# Nanobody substitutions at the interface with an FMN-binding protein

The target is an FMN-binding protein from Prolixibacteraceae.

Target sequence: MKNYAFILLFVAGLLLDYSVSNAQNPGKIQKLLARELELDKSEFELQACDLNTELAEKINAAYKLYVKGEHSGLVILANGMGRYDEFTFLVLTNPDKSTRLVRVVNYVSEYGGEIGSKKWLGQFVGYKGEALKYGDDIQAISGATYSASSITHRMTEIMELIQRTDF

Starting nanobody, numbered sequentially along the chain: QVQLVESGGGLVQPRGSLRLSCAASGFTSDIVAMSWYRQAPGKEREMVSTIHSFGGRTNYSDSVKGRFTISRDNAKNTVYLHMNSLKPEDTAVYYCNAAGGAYTPWGQGTQVTVSS

Co-folded model of the target and the binder:
């Protein structure tokens, strides 16, 4: 009884720390945005959004972005699937919910890392949720078919949802 | 840092045409995509068209498809918006902005007015 209670508390504490670290790592997102937007961290602010049931099934997190006090769009975190592993990507929108920037946040597979290319990801800029066809609307990238088609599908799915959601 | 300046707006009759220019200066090598936006009085700024550096792909809002064409002249570091079959609802201030990279503040834009 005593040993099981101690073990359960230790495991629960570990799970709580891990969960808090992963779910509430706005510092990692803030660092990424500061670098990618070439802004100082004091120049922008992220306000977490509550996720309704439909959003929570499709995305990891959403934030309102404010740059120098002005609402500048939404930051969306979501997963895509490579050949062997999930990866996390970030979508920044303009206030009209058109895509402004896409970045891969972490990528653990040794295969398909080419989808981290800023130029390739730039093909999503301006996208608002219309259907996209990999290899047609989005130019294919050699060596990353699973990851590239996954992020293309996810973008269609997420951006359609974003257009019809009030934040 | 890239700087973008819009020009070419004016007053035009319905079904007329205009060409807007977006001249880029500074360090343009970081530009991943260039977009045109517009803002009508009392409305939010909305995306109109985007041209991408990768593959030269273009994107258009449904309201302008078939009427507007975005193009790039790399020798002049200039992106154009060719607007045809203009309608009164196209009346707005038009802005260009670089996207997919560093934050670019909005400029003054160029006014397009389509008479009714």
């Amino acid at each position: 009884m005593k040993n099981y209670a101690f073990i359960l508390l230790f495991v629960a504490g570990l799970l709580l720390d891990y969960s808090v670290s992963n779910a509430q790592n706005p510092g990692k997102i803030q660092k990424l945005l500061a670098r990618e937007l070439e802004l100082d961290k004091s120049e922008f602010e992220l306000q977490a959004c509550d996720l309704n049931t439909e959003l929570a099934e499709k995305i990891n997190a959403a934030y309102k972005l404010y740059v120098k006090g002005e609402h500048s769009g939404l930051v969306i975190l979501a997963n895509g699937m490579g050949r062997y592993d999930e990866f996390t990507f970030l979508v920044l929108t303009n206030p009209d919910k058109s895509t402004r920037l896409v970045r891969v946040v972490n990528y653990v597979s040794e295969y398909g890392g080419e989808i981290g290319s800023k130029k390739w990801l730039g093909q999503f800029v301006g996208y608002k949720g219309e259907a996209l066809k990999y290899g047609d609307d989005i130019q294919a990238i050699s060596g990353a078919t699973y990851s590239a088609s996954s992020i293309t599908h996810r973008m269609t799915e997420i951006m359609e949802l974003i257009q019809r959601t009030d934040f | 840092q890239v700087q973008l300046v819009e020009s070419g707006g004016g007053l035009v009759q319905p079904r007329g045409s205009l060409r807007l220019s977006c001249a880029a200066s500074g360090f343009t090598s970081d530009i991943v995509a260039m977009s045109w936006y517009r803002q009508a009085p009392g409305k939010e700024r909305e995306m109109v068209s985007t041209i991408h550096s990768f593959g030269g792909r273009t994107n258009y809002s449904d309201s302008v498809k078939g009427r507007f064409t975005i193009s790039r002249d790399n020798a002049k570091n200039t992106v154009y918006l060719h607007m045809n079959s203009l309608k009164p609802e196209d009346t707005a201030v038009y802005y260009c902005n670089a996207a997919g990279g560093a934050y670019t503040p909005w400029g003054q834009g160029t006014q397009v007015t389509v008479s009714s």

All structures and effects described here come from computational predictions, and none is an experimental measurement.

## CDR3 and CDR1

The first candidate carries N97->S in CDR3, where the asparagine only grazes target R100. Predicted affinity decreases. The serine has no stable contact with the target, and binder G100 loses its backbone hydrogen bonds to target R100 and R103. N97 may therefore help position the loop, despite contributing little directly. The starting design remains the baseline.

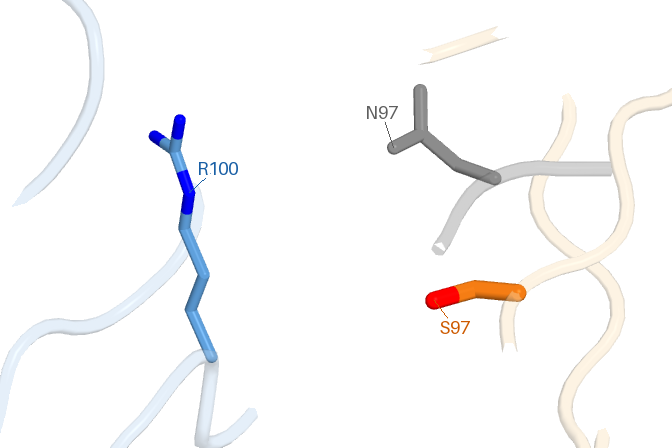
N97->S beside target R100, with the old side chain in gray, the new one in orange and target residues in blue. In every panel, a dashed line is a polar contact in that particular model; the description keeps to bonds found in a majority of the models.

The next candidate combines S29->D in CDR1 with A99->Y and T104->D in CDR3. S29 has no consistent partner, A99 rests against target V125, and T104 lies at the edge of target R100. The combination outperforms the baseline in silico and replaces it.

The pose shifts. Y99 spreads across target L101, K118, G122 and V125 and hydrogen-bonds to target R103, while D104 forms a salt bridge with K118 and D29 brushes K119. Binder F54 leaves target K119 and W120 for D137 and I138, binder E44 reaches P95, and binder H52 loses its hydrogen bond to the G122 backbone. Added aromatic surface and acidic groups near lysines are both plausible benefits, but no substitution can be credited individually.

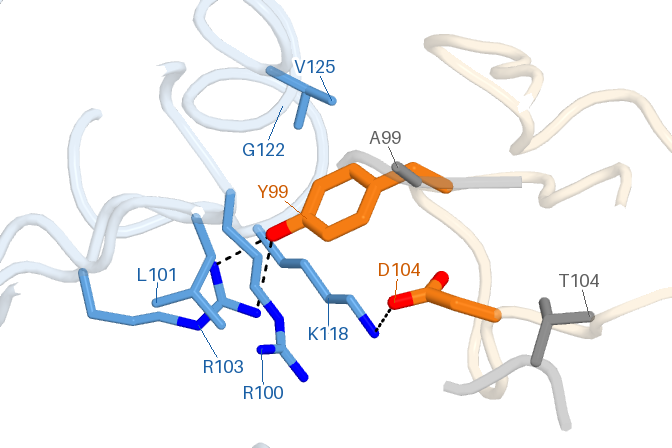
A99->Y and T104->D with target R100, L101, R103, K118, G122 and V125, the old binder overlaid on the new pose.

D30->I replaces a CDR1 aspartate that makes only marginal contact with target K119. The substitution is computed to be strongly unfavorable and is dropped. The complex can no longer be modelled with confidence. So light a contact does not readily explain the effect, although the aspartate may complement the lysine's charge or support the shape of CDR1.

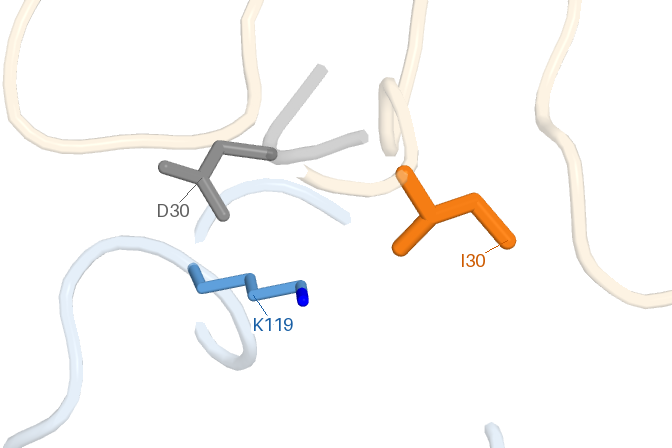
D30->I near target K119.

## CDR2 and the neighboring loops

In CDR2, T50->L alters a threonine that sits against target V125. This is expected to reduce affinity sharply, and T50 is retained. Leucine still meets V125, but binder Y99 loses its packing against target L101 and K118, and binder E44 separates from P95. The larger side chain probably disturbs the fit of the surrounding surfaces.

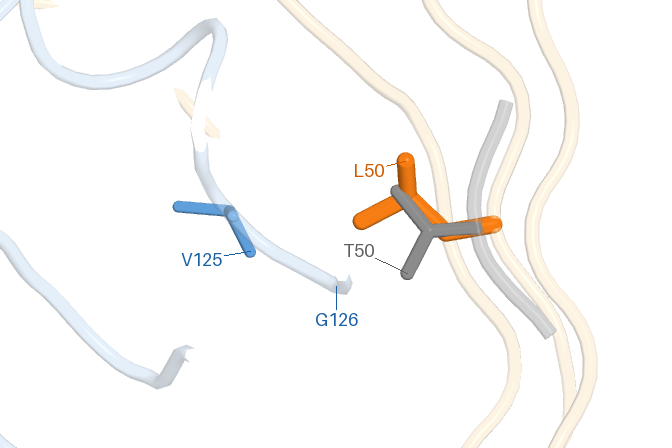
T50->L with target V125 and G126.

F54->Y, R57->K and G100->E are introduced together. F54 lies along target D137, I138 and Q139, R57 hydrogen-bonds to the backbone of Q123 and D137 and leans on L132, and G100 skims K118 and K119. Predicted affinity is essentially unchanged, so the baseline stands.

Y54 preserves the phenylalanine's contacts, K57 only packs against D137, and E100 barely reaches K119. Binder G101 and D104 lose their polar links to target K118, and Y99 leaves L101. In exchange, Y99 hydrogen-bonds to the K118 backbone and binder D29 pairs with K119. Gains and losses may roughly cancel.

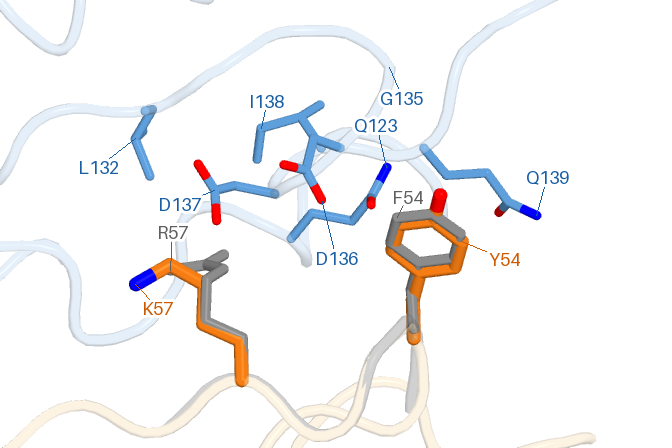
F54->Y and R57->K with target Q123, L132 and G135 through Q139.

D30->L places leucine at the CDR1 position bordering target K119. The candidate underperforms badly in silico and is set aside. As with isoleucine, no reliable binding mode emerges. Since the two side chains branch differently, the likelier common cause is the exchange of a small acidic residue for a hydrophobic one.

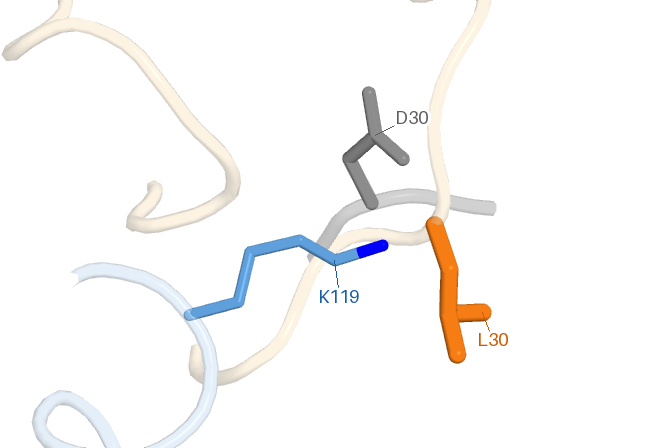
D30->L near target K119.

Another candidate joins R57->I, Y99->D and Y103->R. Binder R57 bonds to the target backbone at Q123 and D137, Y99 covers the patch around V125 and bonds to target R103, and binder Y103 just touches E38. Predicted affinity decreases steeply, and none of the substitutions is kept. The model finds no convincing arrangement of the complex. Removing both the arginine's hydrogen bonds and the tyrosine's broad packing could account for this, but the effects cannot be separated.

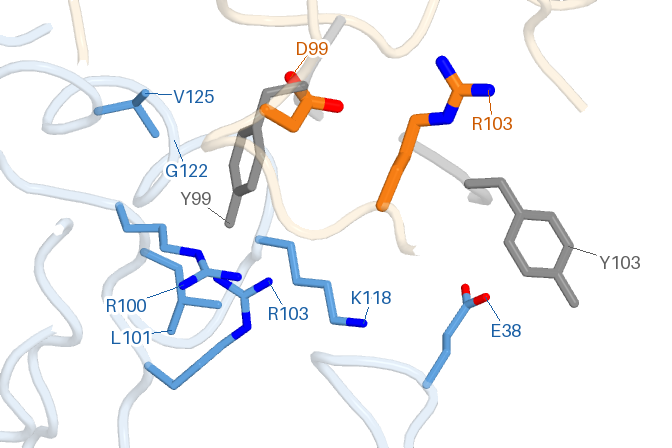
Y99->D and Y103->R with target E38, R100, L101, R103, K118, G122 and V125.

## CDR3 and the CDR2 arginine

Y103->S shortens the binder's CDR3 tyrosine that has only a glancing contact with target E38. The substitution is expected to enhance affinity and enters the baseline. Serine touches E38 just as lightly, so the contacts do not explain the gain. One possibility is that the ring has had little use since the pose shifted, and that the loop accommodates a small polar residue more easily.

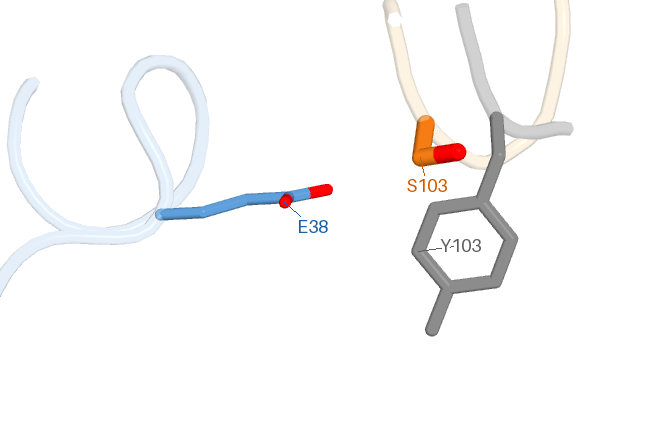
Y103->S near target E38.

R57->N changes the CDR2 arginine that hydrogen-bonds to the backbone of target Q123 and D137 and packs against L132 and D137. The computed effect is highly unfavorable, and the arginine stays. Asparagine keeps only the bond to D137, and a new backbone hydrogen bond from binder D29 to target K119 does not compensate. Length and positive charge probably matter beside this acidic loop, which is consistent with lysine being tolerated in the earlier combination.

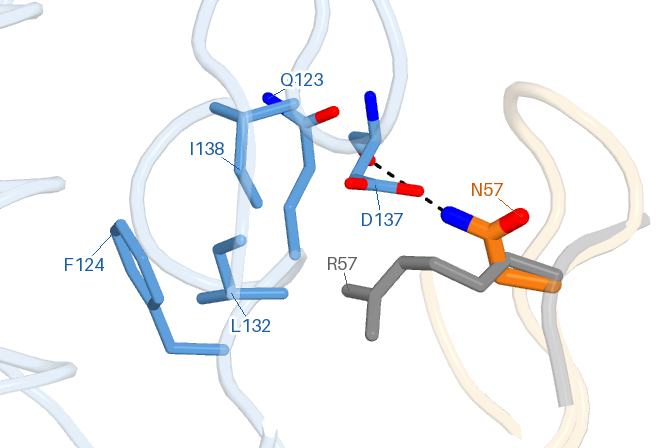
R57->N with target Q123, F124, L132, D137 and I138.

G100->D adds an acidic side chain where the binder's glycine passes close to target K118 and K119. The candidate performs on a par with the baseline in silico and is not adopted. D100 merely brushes K119. Binder G101 and D104 lose their links to K118, while Y99 gains a hydrogen bond to its backbone and binder M47 meets target K128. The loop appears to trade one set of contacts for another.

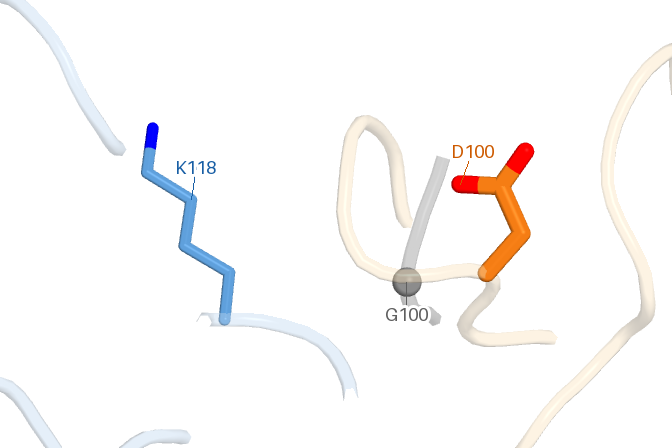
G100->D beside target K118.

G100->Y puts an aromatic ring at the same position, again replacing the glycine's faint contact with the target lysines. No appreciable change in affinity is predicted, and glycine is retained. Y100 finds no lasting partner. The exchange of bonds around K118 recurs, while binder D29 forms a salt bridge with K119 and binder V32 meets Q123. Glutamate, aspartate and tyrosine all accompany this exchange, suggesting that it follows from the loss of glycine, whatever the replacement.

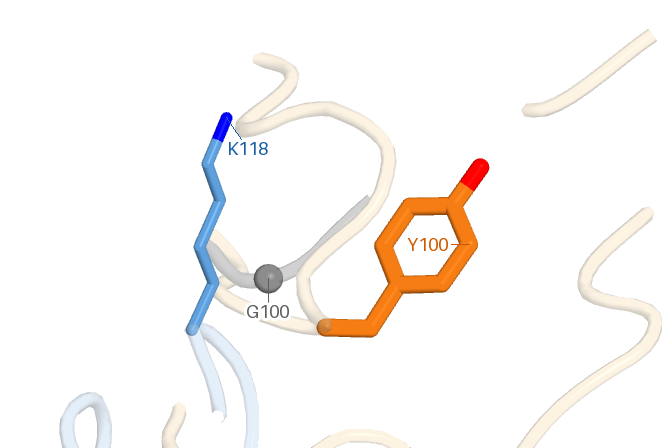
G100->Y beside target K118.

## The surface around target V125 and D136 to Q139

G55->K introduces a lysine at a CDR2 position with no persistent target contact. Predicted affinity increases, and this candidate becomes the baseline. K55 forms a salt bridge with target D136 and hydrogen-bonds to its backbone. The long, positively charged side chain likely helps by reaching an acidic residue that glycine cannot engage, without displacing other contacts.

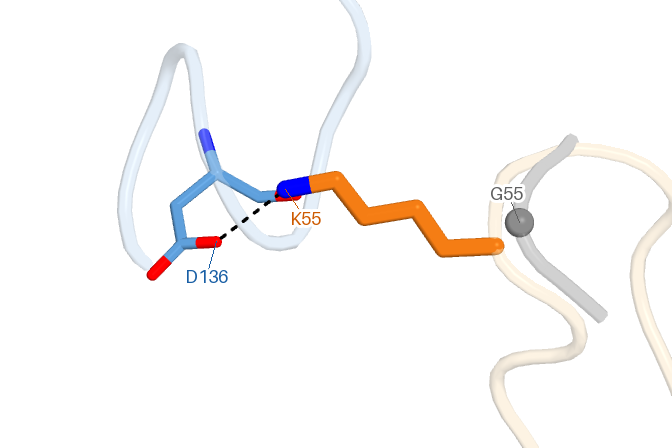
G55->K with target D136.

T50->I replaces the threonine against target V125 with a larger residue that shares its beta branching. It is computed to be unfavorable and is not carried forward. I50 maintains the V125 contact and binder Y99 gains a hydrogen bond to target R103. However, binder A33 comes away from V125, E44 from P95, and Y99 from L101. Isoleucine costs less than leucine did, but both suggest limited room here, with a possible role for the threonine hydroxyl.

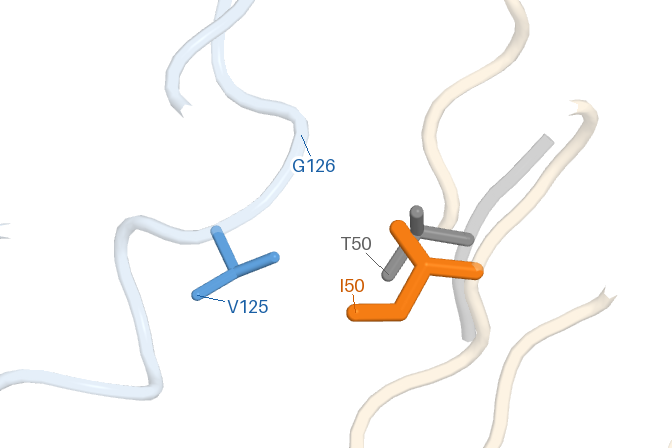
T50->I with target V125 and G126.

A33->K alters the CDR1 alanine that also rests on target V125. The candidate falls far below the baseline in silico and is discarded. Its placement on the target becomes uncertain. A long, charged side chain is probably hard to accommodate where a methyl group fits closely against a valine.

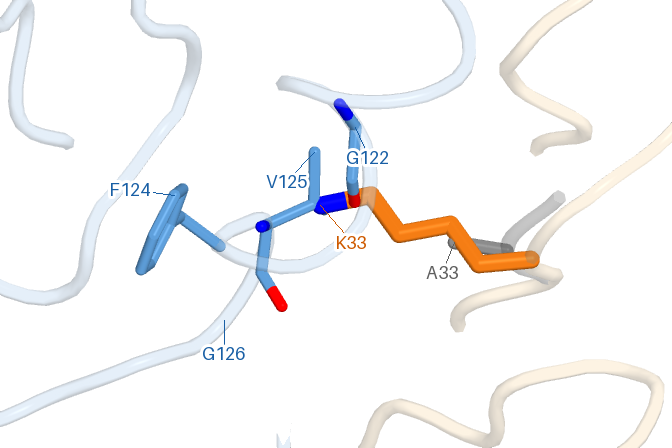
A33->K with target G122, F124, V125 and G126, the variant overlaid on the earlier design's pose.

A33->G, K55->T and G100->L make up the next candidate. A33 contacts target V125, K55 pairs with D136, and G100 sits at the margin of K118 and K119. Together the substitutions are expected to reduce affinity greatly, and the baseline is kept. No dependable pose is obtained. Loss of the alanine's methyl group and the lysine's salt bridge may both contribute, though an effect of the leucine cannot be excluded.

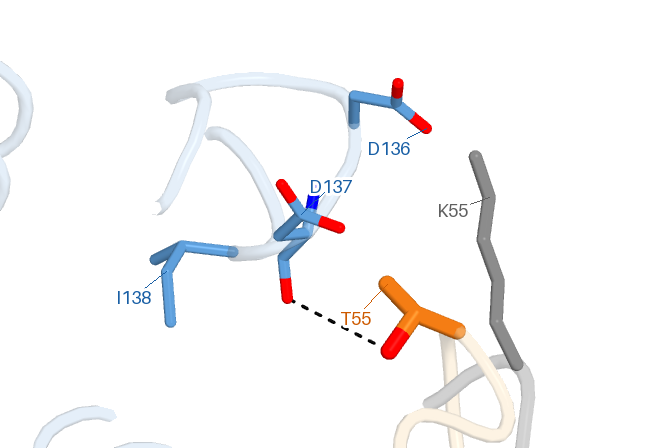
K55->T with target D136, D137 and I138.

F54->E exchanges the CDR2 ring that lies across target D137, I138 and Q139 for an acidic side chain. Predicted affinity decreases, and phenylalanine is retained. E54 only grazes Q139, and binder R57 loses contact with target L132. New framework contacts, from binder E44, E46 and M47 to target H71, D96 and S98 respectively, do not offset this. Glutamate probably suffers both from reduced packing and from repulsion by target D136 and D137.

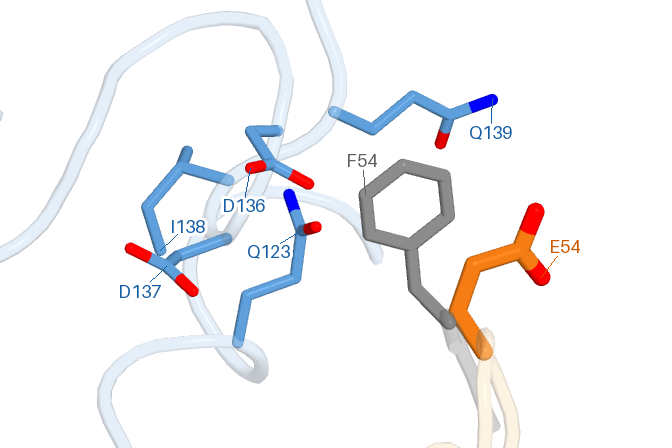
F54->E with target Q123 and D136 through Q139.

## The complete interface

The best design carries S29->D, G55->K, A99->Y, Y103->S and T104->D. It outperforms the starting nanobody by a wide margin in silico, and its interface is predicted with confidence.

Final sequence: QVQLVESGGGLVQPRGSLRLSCAASGFTDDIVAMSWYRQAPGKEREMVSTIHSFKGRTNYSDSVKGRFTISRDNAKNTVYLHMNSLKPEDTAVYYCNAYGGASDPWGQGTQVTVSS

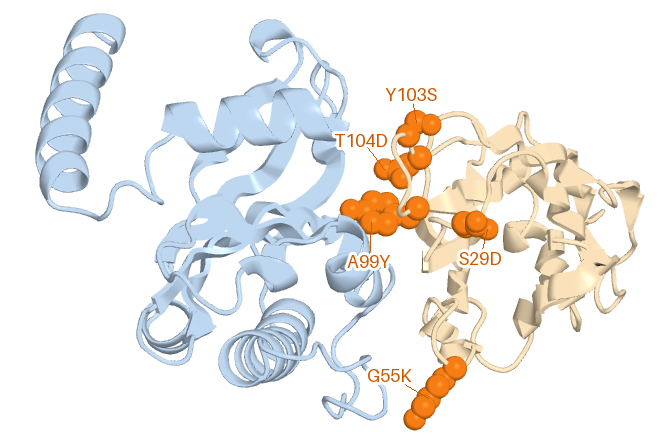
The final complex, with the target in pale blue, the binder in pale orange and side chains that differ from the start as orange spheres.

The predictions favor a close fit around target V125, made by binder A33, T50, H52 and Y99. Positions 33 and 50 appear to need small side chains, so lysine at 33 and larger aliphatic residues at 50 are best avoided. Tyrosine at 99 extends the packing to target L101, K118 and G122, although its benefit is seen only in combination.

Along target D136 to Q139, the predictions favor an aromatic residue at binder position 54 and long, basic side chains at 55 and 57. An acid at 54 or a shorter, neutral residue at 57 is computed to weaken binding.

Near the target lysines, the favored design presents acids: in the final model, binder D30 pairs with K119, D104 with K118, and D62 with K128. The D104 bridge appears replaceable by other contacts, whereas hydrophobic replacements for D30 are strongly disfavored. Within CDR3, the predictions prefer asparagine to serine at 97 and serine to tyrosine at 103, and show no advantage in replacing glycine at 100.